# Nanobody variants against Bacillus subtilis YuzF

The target is the uncharacterized protein YuzF from Bacillus subtilis.

Target sequence: MVNQGSPQLVSLVDPYVYQTIKKLIGSRFVIQTVRDTVRGRLIDVKPDHITIEGARNSVCLIRIQHMISVTPDYSERV

Starting nanobody, numbered sequentially rather than by an antibody scheme: QVQLQESGGGLVQPGGSLRLSCAASGFTFRYYLMSWVRQAPGEGREWVSDINPGDGRTFYADSVKGRFTIARDNVKNTLYLLMDSLKSDDTAVYYCARIDLDFRGGRPRTEHWGQGTQVTVSS

This is the structural model for those sequences.
Amino acid sequence: MVNQGSPQLVSLVDPYVYQTIKKLIGSRFVIQTVRDTVRGRLIDVKPDHITIEGARNSVCLIRIQHMISVTPDYSERV
Amino acid sequence: QVQLQESGGGLVQPGGSLRLSCAASGFTFRYYLMSWVRQAPGEGREWVSDINPGDGRTFYADSVKGRFTIARDNVKNTLYLLMDSLKSDDTAVYYCARIDLDFRGGRPRTEHWGQGTQVTVSS
Repeated sequence: MVNQGSPQLVSLVDPYVYQTIKKLIGSRFVIQTVRDTVRGRLIDVKPDHITIEGARNSVCLIRIQHMISVTPDYSERV
Repeated sequence: QVQLQESGGGLVQPGGSLRLSCAASGFTFRYYLMSWVRQAPGEGREWVSDINPGDGRTFYADSVKGRFTIARDNVKNTLYLLMDSLKSDDTAVYYCARIDLDFRGGRPRTEHWGQGTQVTVSS
């Protein structure tokens, strides 16, 4: 949630990031984290983490504060 | 290089309609969350609408719900905003944006904006 009055980052997780990621549920991404790279479909978003479904319905939970980037998975077949 | 070019703005009377277009190039358009944002004179930017890249789900600010329709054409790489029942409060420069989530530059997100197109609603 973006606060009126020139909001500043007062928490580790920007509310705008959370709200934006929620709009992307259902799409596939490559997510770079501080430790590794995770690829899959975004299936759930909570204020502190996201859930990625990978191959064979594997599930990975990623803390938003550990994410470096979220980019489309360009390897999708046309 | 990401390029976004808005068009279709103009002068219109209250109650009128306009269709804005945003031509996109330099990236794979169909993969990105796309947004319209507007800025009235002397005011901050106001989010208007988003359309997601997957199933094309749409999101609207309360101030425009029921009057504005966002759409995308992934073949033509074009984003649209159909504006109906225009009011004087809709007067603003309208910007098209591609929204990224990229923290590598120390920012929680990166936005790529067009130059904007002026919409003026006056009698």

All structures and binding effects described here are predicted by computation, and none is measured.

(1) The first mutant carries E111Y in CDR3, where binder Glu111 has no lasting contact with the target. Predicted affinity rises slightly, and the mutant becomes the working design. Tyr111 has no consistent partner in this model either, so the contacts do not explain the gain.

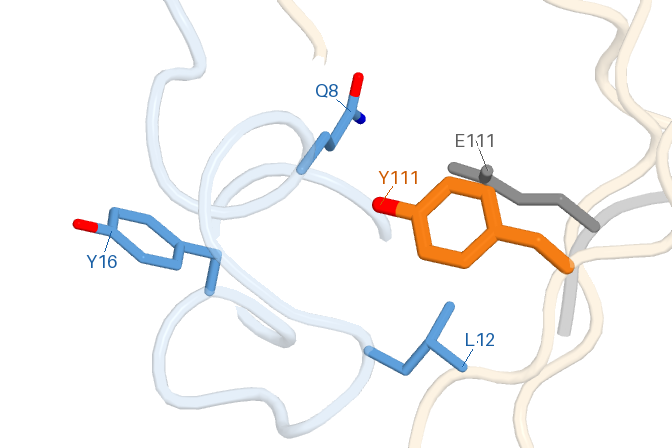
E111Y with target Gln8, Leu12 and Tyr16; in close-ups the old side chain is gray, the new one orange and target residues blue. Only one of the repeated predictions is pictured each time, with dashes for its possible hydrogen bonds; a bond that most other predictions lack is treated as absent in the text.

(2) I99P+P108I alters two CDR3 residues: Ile99, which grazes target Thr20, and Pro108, which rests against target Asp14 and Val17. Computed binding goes down sharply, and both changes are dropped. The mutant has no reliable placement on the target. Adding one proline and removing another may reshape the loop, but the two effects cannot be separated.

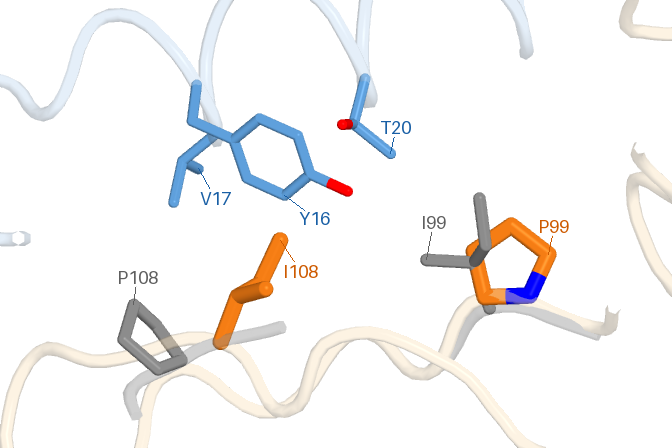
I99P+P108I with target Tyr16, Val17 and Thr20, the old binder overlaid on the new pose.

(3) R57F+Y111S replaces CDR2 Arg57, which hydrogen-bonds to the backbone of target Ile25, and the unengaged CDR3 Tyr111. The mutant ranks far worse than the working design and is set aside. Its binding mode is uncertain. Phenylalanine cannot supply arginine's side-chain hydrogen bond, although either change could be responsible.

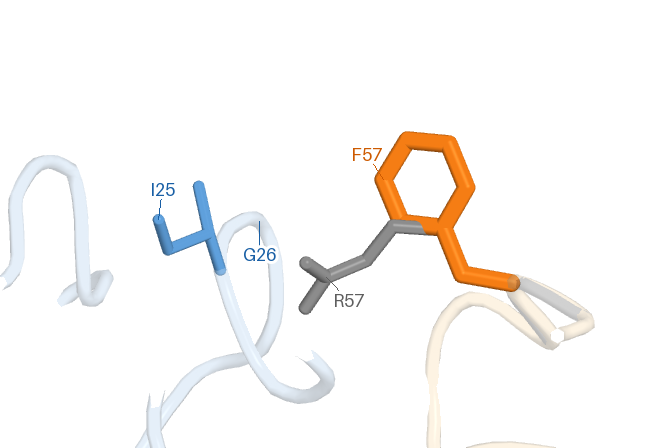
R57F with target Ile25 and Gly26, the old binder overlaid on the new pose.

(4) I99P+D102I changes two lightly engaged CDR3 residues, Ile99 beside target Thr20 and Asp102 beside target Ile68 and Ser69. Predicted affinity falls steeply, and neither change is kept. No dependable complex emerges. Both mutants containing I99P fare badly, which hints that proline strains the loop, but it is never tested alone.

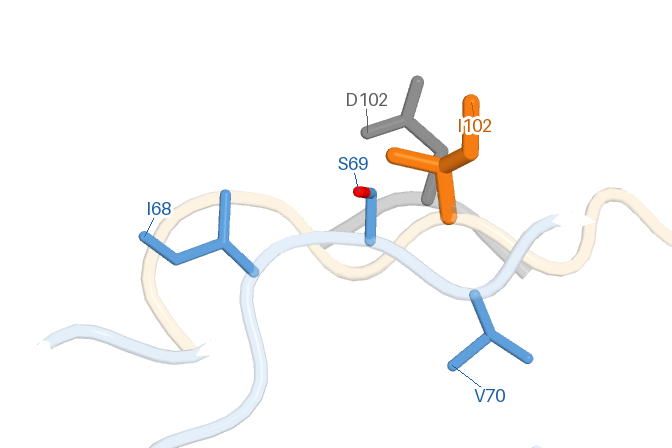
D102I with target Ile68, Ser69 and Val70.

(5) R107G removes the side chain of CDR3 Arg107, which has no regular partner on the target. The mutant is far inferior by the score, so arginine stays. The binder's position becomes uncertain, and no lost contact accounts for this. Glycine may make the loop too flexible to hold its binding shape.

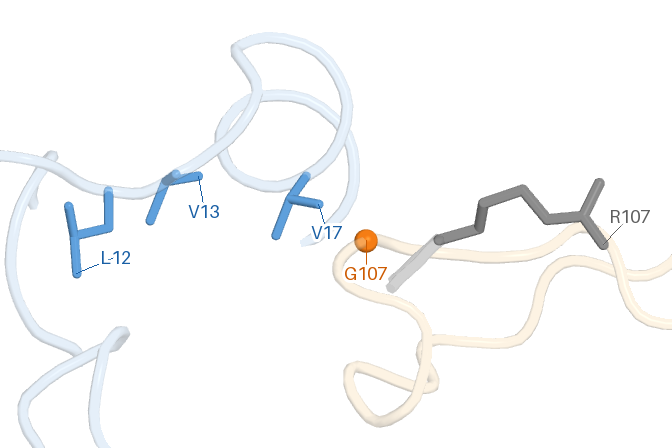
R107G with target Leu12, Val13 and Val17.

(6) Y111D puts aspartate in place of CDR3 Tyr111, which still lacks a stable target contact. Computed binding goes far down, and tyrosine is retained. The model cannot place this mutant with confidence. Negative charge alone is an unlikely cause, since glutamate here ranks only slightly below tyrosine, and the size of the loss remains unexplained.

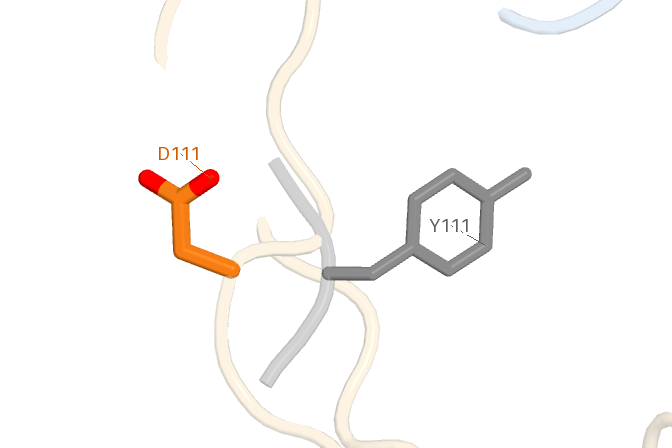
Y111D, the old binder overlaid on the new pose, with no target residue near enough to draw.

(7) D50Y+P108K replaces CDR2 Asp50, which forms a salt bridge with target Lys23, and CDR3 Pro108, which touches target Asp14 and Val17. The pair ranks far worse and is discarded. No trustworthy pose results. Tyrosine cannot balance the target lysine's charge, and losing proline may loosen CDR3; either could contribute.

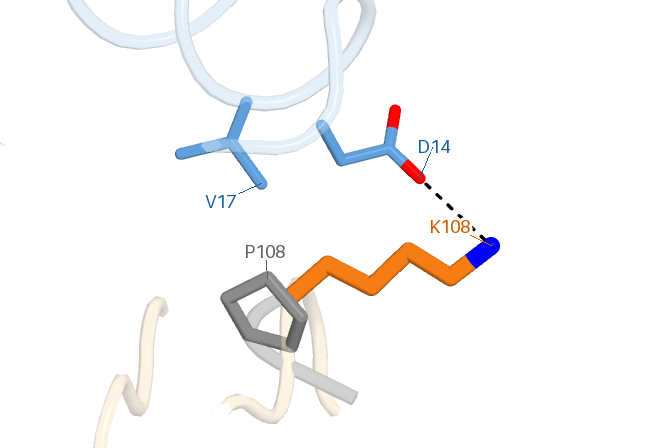
P108K with target Asp14 and Val17.

(8) R107I+R109W exchanges two CDR3 arginines. Arg107 has no settled contact, whereas Arg109 lies against target Asp14 and Thr20, forming a salt bridge with the first and a hydrogen bond with the second. Predicted affinity falls heavily, and both arginines stay. The complex is poorly defined, possibly because polar contacts are lost or the new side chains disturb the loop.

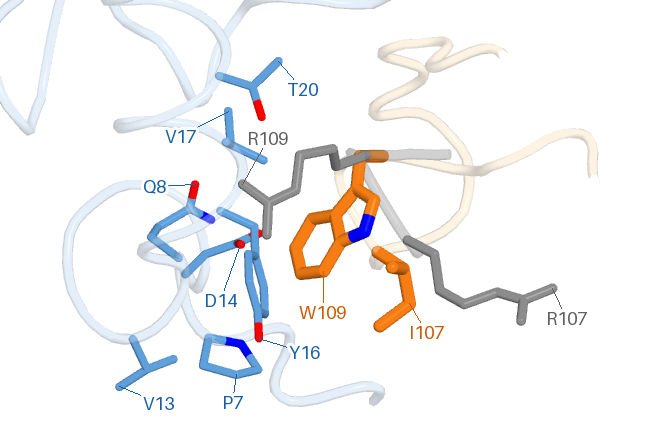
R107I+R109W with target Pro7, Gln8, Val13, Asp14, Tyr16, Val17 and Thr20.

(9) R57V+F103W changes binder Arg57, bonded to the target Ile25 backbone, and CDR3 Phe103, which nestles against target Val17, Met67 and Ile68 and pairs backbones with the last. By the score the mutant is far inferior, and it is not carried forward. Its placement is unreliable. Tryptophan may be too large for this hydrophobic patch, though the effect of R57V cannot be separated.

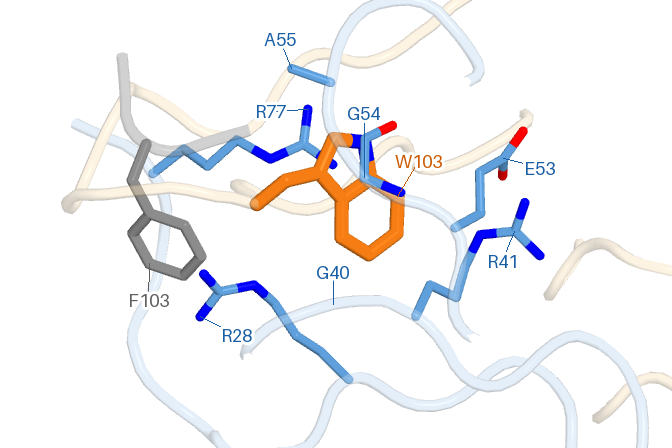
F103W with target Arg28, Gly40, Arg41, Glu53, Gly54, Ala55 and Arg77, the old binder overlaid on the new pose.

(10) R57I alone replaces the CDR2 arginine that reaches the backbone of target Ile25. Computed binding goes down greatly, leaving the working design unchanged. No convincing pose is found. Isoleucine's side chain cannot donate a hydrogen bond, which suggests that this version of the binder depends on that link.

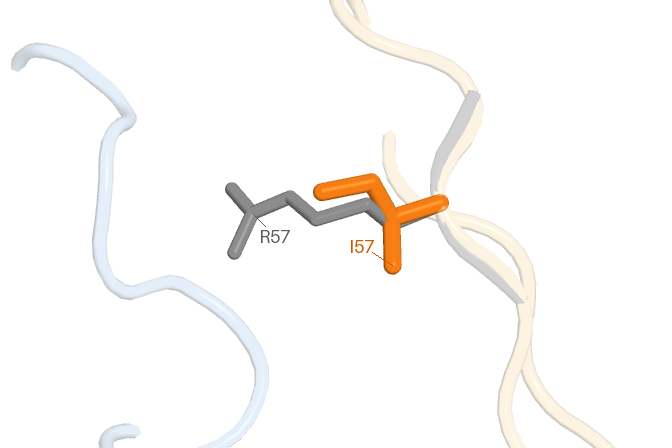
R57I, the old binder overlaid on the new pose, with no target residue within drawing range.

(11) T28Y+N52S changes CDR1 Thr28, which touches target Tyr74, and CDR2 Asn52, which hydrogen-bonds to the backbone of target Lys23. Predicted affinity rises sharply, and both changes enter the working design. Tyr28 and Ser52 keep those contacts, while the pose shifts and binder Arg57 gains a hydrogen bond to the Lys23 backbone. The smaller serine may let CDR2 settle better, or tyrosine may offer Tyr74 a broader surface; neither change is isolated.

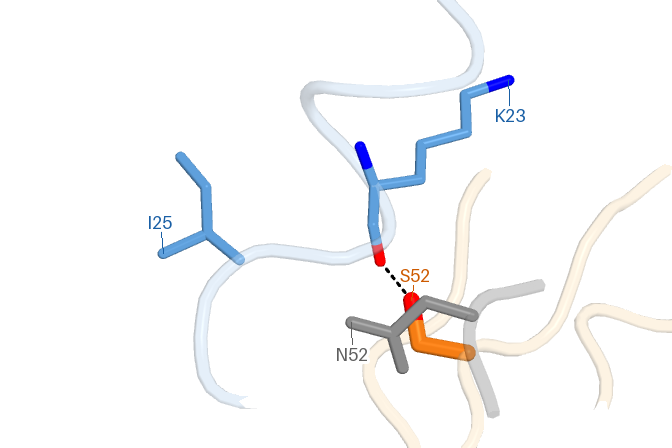
N52S with target Lys23 and Ile25.

(12) F59D+D102F replaces CDR2 Phe59, which lies along target Lys23, and CDR3 Asp102, which brushes target Ile68 and Ser69. The mutant ranks far worse and is rejected. Asp59 keeps the Lys23 contact and adds a salt bridge, Phe102 remains marginal, and binder Pro108 picks up target Asp14. Since binder Asp50 already pairs with Lys23, a second acid may be worth less than an aromatic ring, though Phe102 could also be costly.

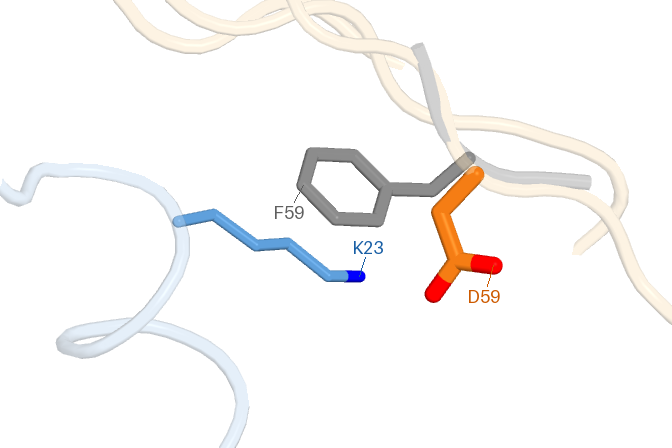
F59D with target Lys23.

(13) Y28T+R109N changes binder Tyr28, against target Tyr74, and binder Arg109, which now rests on target Tyr16 and Thr20. Computed binding goes down, and the working design stands. Thr28 only skims Tyr74, Asn109 hydrogen-bonds to Thr20 but leaves Tyr16, and binder Pro108 trades target Val17 for Asp14. Thinner packing on this target helix is a plausible cause, with Y28T possibly contributing.

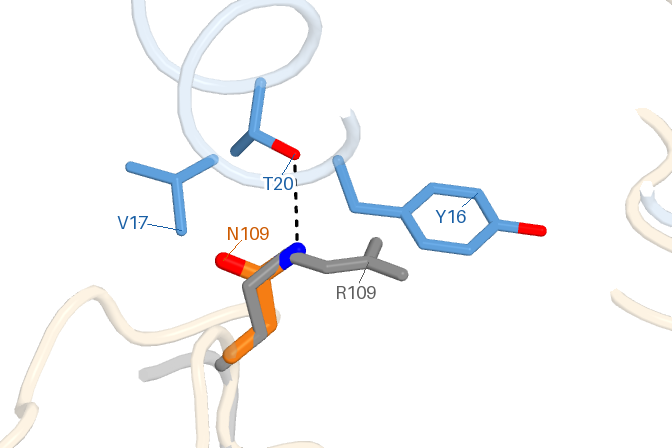
R109N with target Tyr16, Val17 and Thr20.

(14) Y28T+T110I again removes the binder ring beside target Tyr74 and also replaces CDR3 Thr110, which has no persistent contact. Predicted affinity is about level, and the changes are not adopted. Thr28 makes only faint contact and Ile110 finds no partner, while binder Phe103 gains target Ile64 and binder Arg109 gains target Val17. Tyr28 appears dispensable, unless these gains mask its loss.

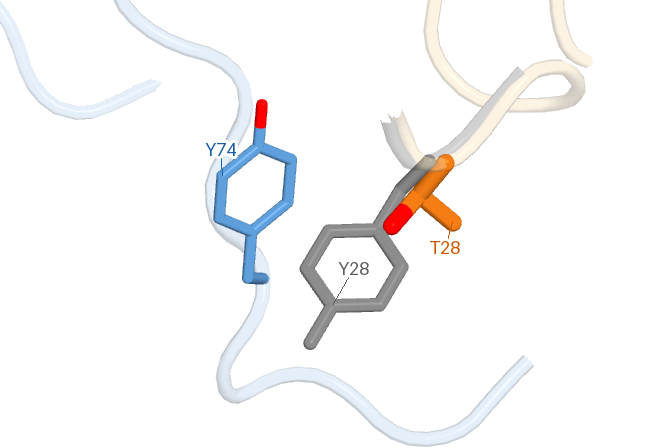
Y28T with target Tyr74.

(15) I99E+R109W alters CDR3 Ile99, at the edge of target Thr20, and Arg109, which covers target Tyr16 and Thr20. The mutant is far inferior by the score and is dropped. Glu99 touches and hydrogen-bonds to Tyr16, and Trp109 meets target Asp14 and Tyr16 but leaves Thr20. Binder Leu33 and Pro108 gain target Leu24 and Asp14, respectively. The cost of partly burying a charge or fitting a bulky ring may outweigh these additions.

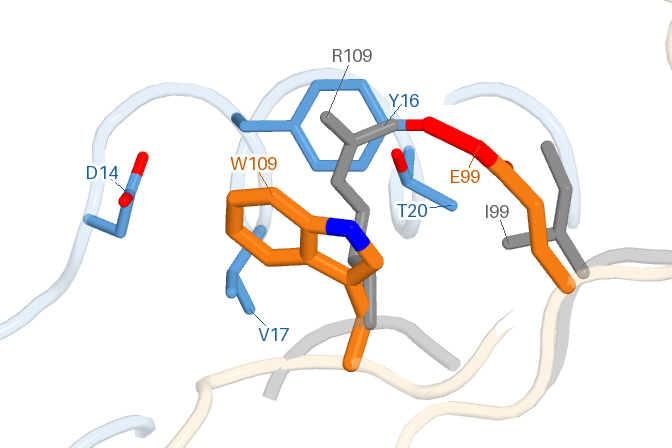
I99E+R109W with target Asp14, Tyr16, Val17 and Thr20.

(16) Y28T+R109I replaces binder Tyr28, next to target Tyr74, and binder Arg109, over target Tyr16 and Thr20. The mutant ranks about the same, so the working design is kept. Thr28 holds Tyr74, and Ile109 spans target Tyr16, Val17 and Thr20. Binder Tyr31, Leu33 and Phe103 gain target Glu76, Leu24 and Ile64, respectively. A branched hydrophobic side chain seems able to stand in for arginine here.

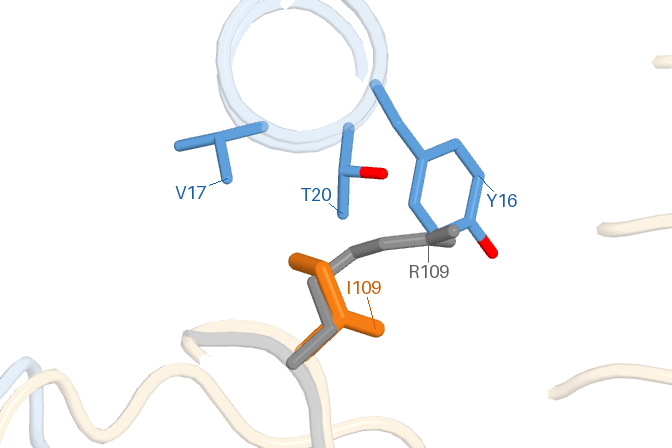
R109I with target Tyr16, Val17 and Thr20.

(17) R57V+R109V replaces CDR2 Arg57, hydrogen-bonded to the backbones of target Lys23 and Ile25, and CDR3 Arg109, against target Tyr16 and Thr20. Computed binding goes up, and this mutant becomes the working design. Val109 contacts target Tyr16, Val17 and Thr20, and binder Phe103 reaches target Ile64. Val57 has no stable partner, and binder Ser52 loses its bond to Lys23. Compact hydrophobic packing may outweigh the lost bonds, although neither valine is tested alone. The contrast with mutants 3, 9 and 10 suggests that the need for Arg57 depends on the surrounding sequence and pose.

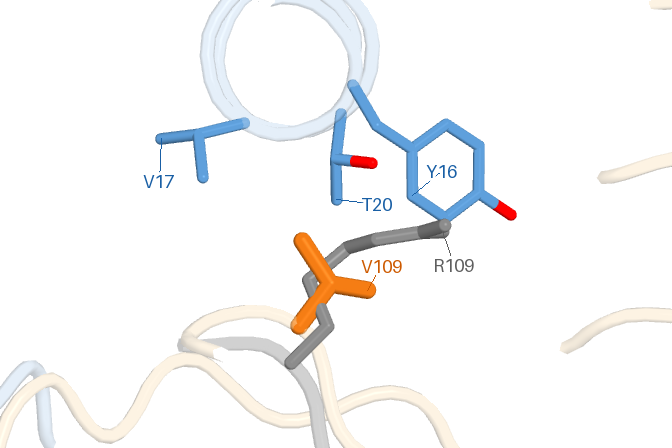
R109V with target Tyr16, Val17 and Thr20.

(18) Y28W+F59Y exchanges two binder aromatics, Tyr28 on target Tyr74 and Phe59 on target Lys23. Predicted affinity hardly moves, and neither change is taken up. Both contacts persist, and Trp28 also reaches target Val78. Binder Tyr31 moves its hydrogen bond from the backbone of target Glu76 to that of Arg77, which it also leans against, and binder Ser52 regains its Lys23 bond. Both sites appear to tolerate a different ring without clear benefit.

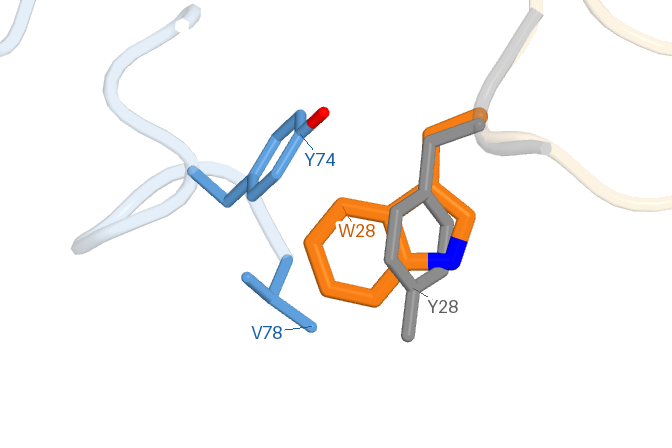
Y28W with target Tyr74 and Val78.

(19) Y28T+V109P changes binder Tyr28, beside target Tyr74, and binder Val109, seated on target Tyr16, Val17 and Thr20. The mutant ranks far worse and is not retained. Thr28 keeps Tyr74, but Pro109 loses Tyr16 and the pose shifts. Binder Leu101 trades target Ile21 for Pro72, binder Asp50 loses its packing against target Lys23, and binder Tyr31 loses its bond to target Glu76. New contacts of binder Ile99 with target Thr20 and binder Phe103 with target Ile21 do not compensate. Because Y28T is tolerated in mutants 14 and 16, distortion of CDR3 by proline is the likelier cause.

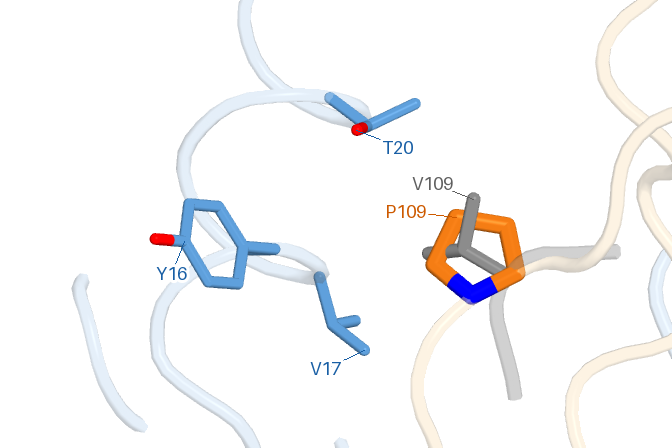
V109P with target Tyr16, Val17 and Thr20.

The best design overall is mutant 17, which carries T28Y+N52S+R57V+R109V+E111Y. It ranks far better than the start, and its interface is predicted with confidence.

Final sequence: QVQLQESGGGLVQPGGSLRLSCAASGFYFRYYLMSWVRQAPGEGREWVSDISPGDGVTFYADSVKGRFTIARDNVKNTLYLLMDSLKSDDTAVYYCARIDLDFRGGRPVTYHWGQGTQVTVSS

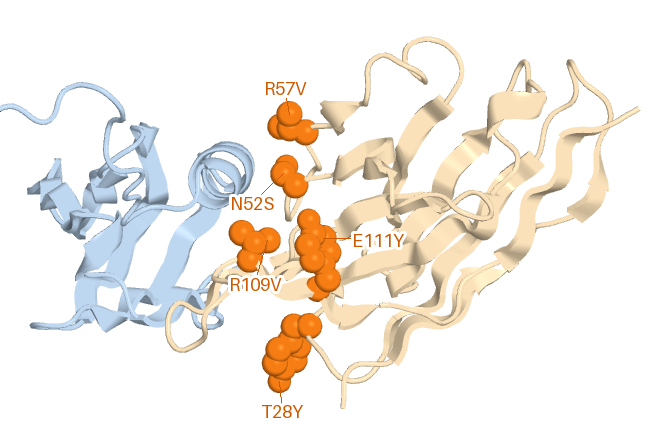
The final complex, with the target pale blue, the binder pale orange and side chains that differ from the start as orange spheres.

The predictions favor a binder with a hydrophobic CDR3 face. Binder Leu101 and Phe103 form backbone hydrogen bonds with target strand residues Val70 and Ile68, and between them also cover target Val17, Ile21, Ile64 and Met67. Binder Arg104 adds packing against Ile68. On the target helix, binder Pro108 meets Val17, a compact branched residue at 109 suits Tyr16, Val17 and Thr20, and binder Tyr111 ends up touching and hydrogen-bonding to Tyr16.

Around target Lys23 and Leu24, the favored arrangement is an acid at binder position 50 and an aromatic ring at 59, with nonpolar support from Leu33 and Pro53. Target Pro72 and Tyr74 are met by CDR1 Tyr31 and Tyr32, neither of which is varied, while position 28 is more permissive. Serine at 52 accompanies the largest predicted gain, without being isolated as its cause.

The predictions disfavor glycine at binder position 107 and aspartate at 111. Paired changes also argue, less directly, against proline at 99 or 109, tryptophan at 103 or 109, and acids at 59 or 99. Arg57 is given up without a net loss only in the later design, alongside Val109. Extra salt bridges or hydrogen bonds do not by themselves ensure higher computed affinity.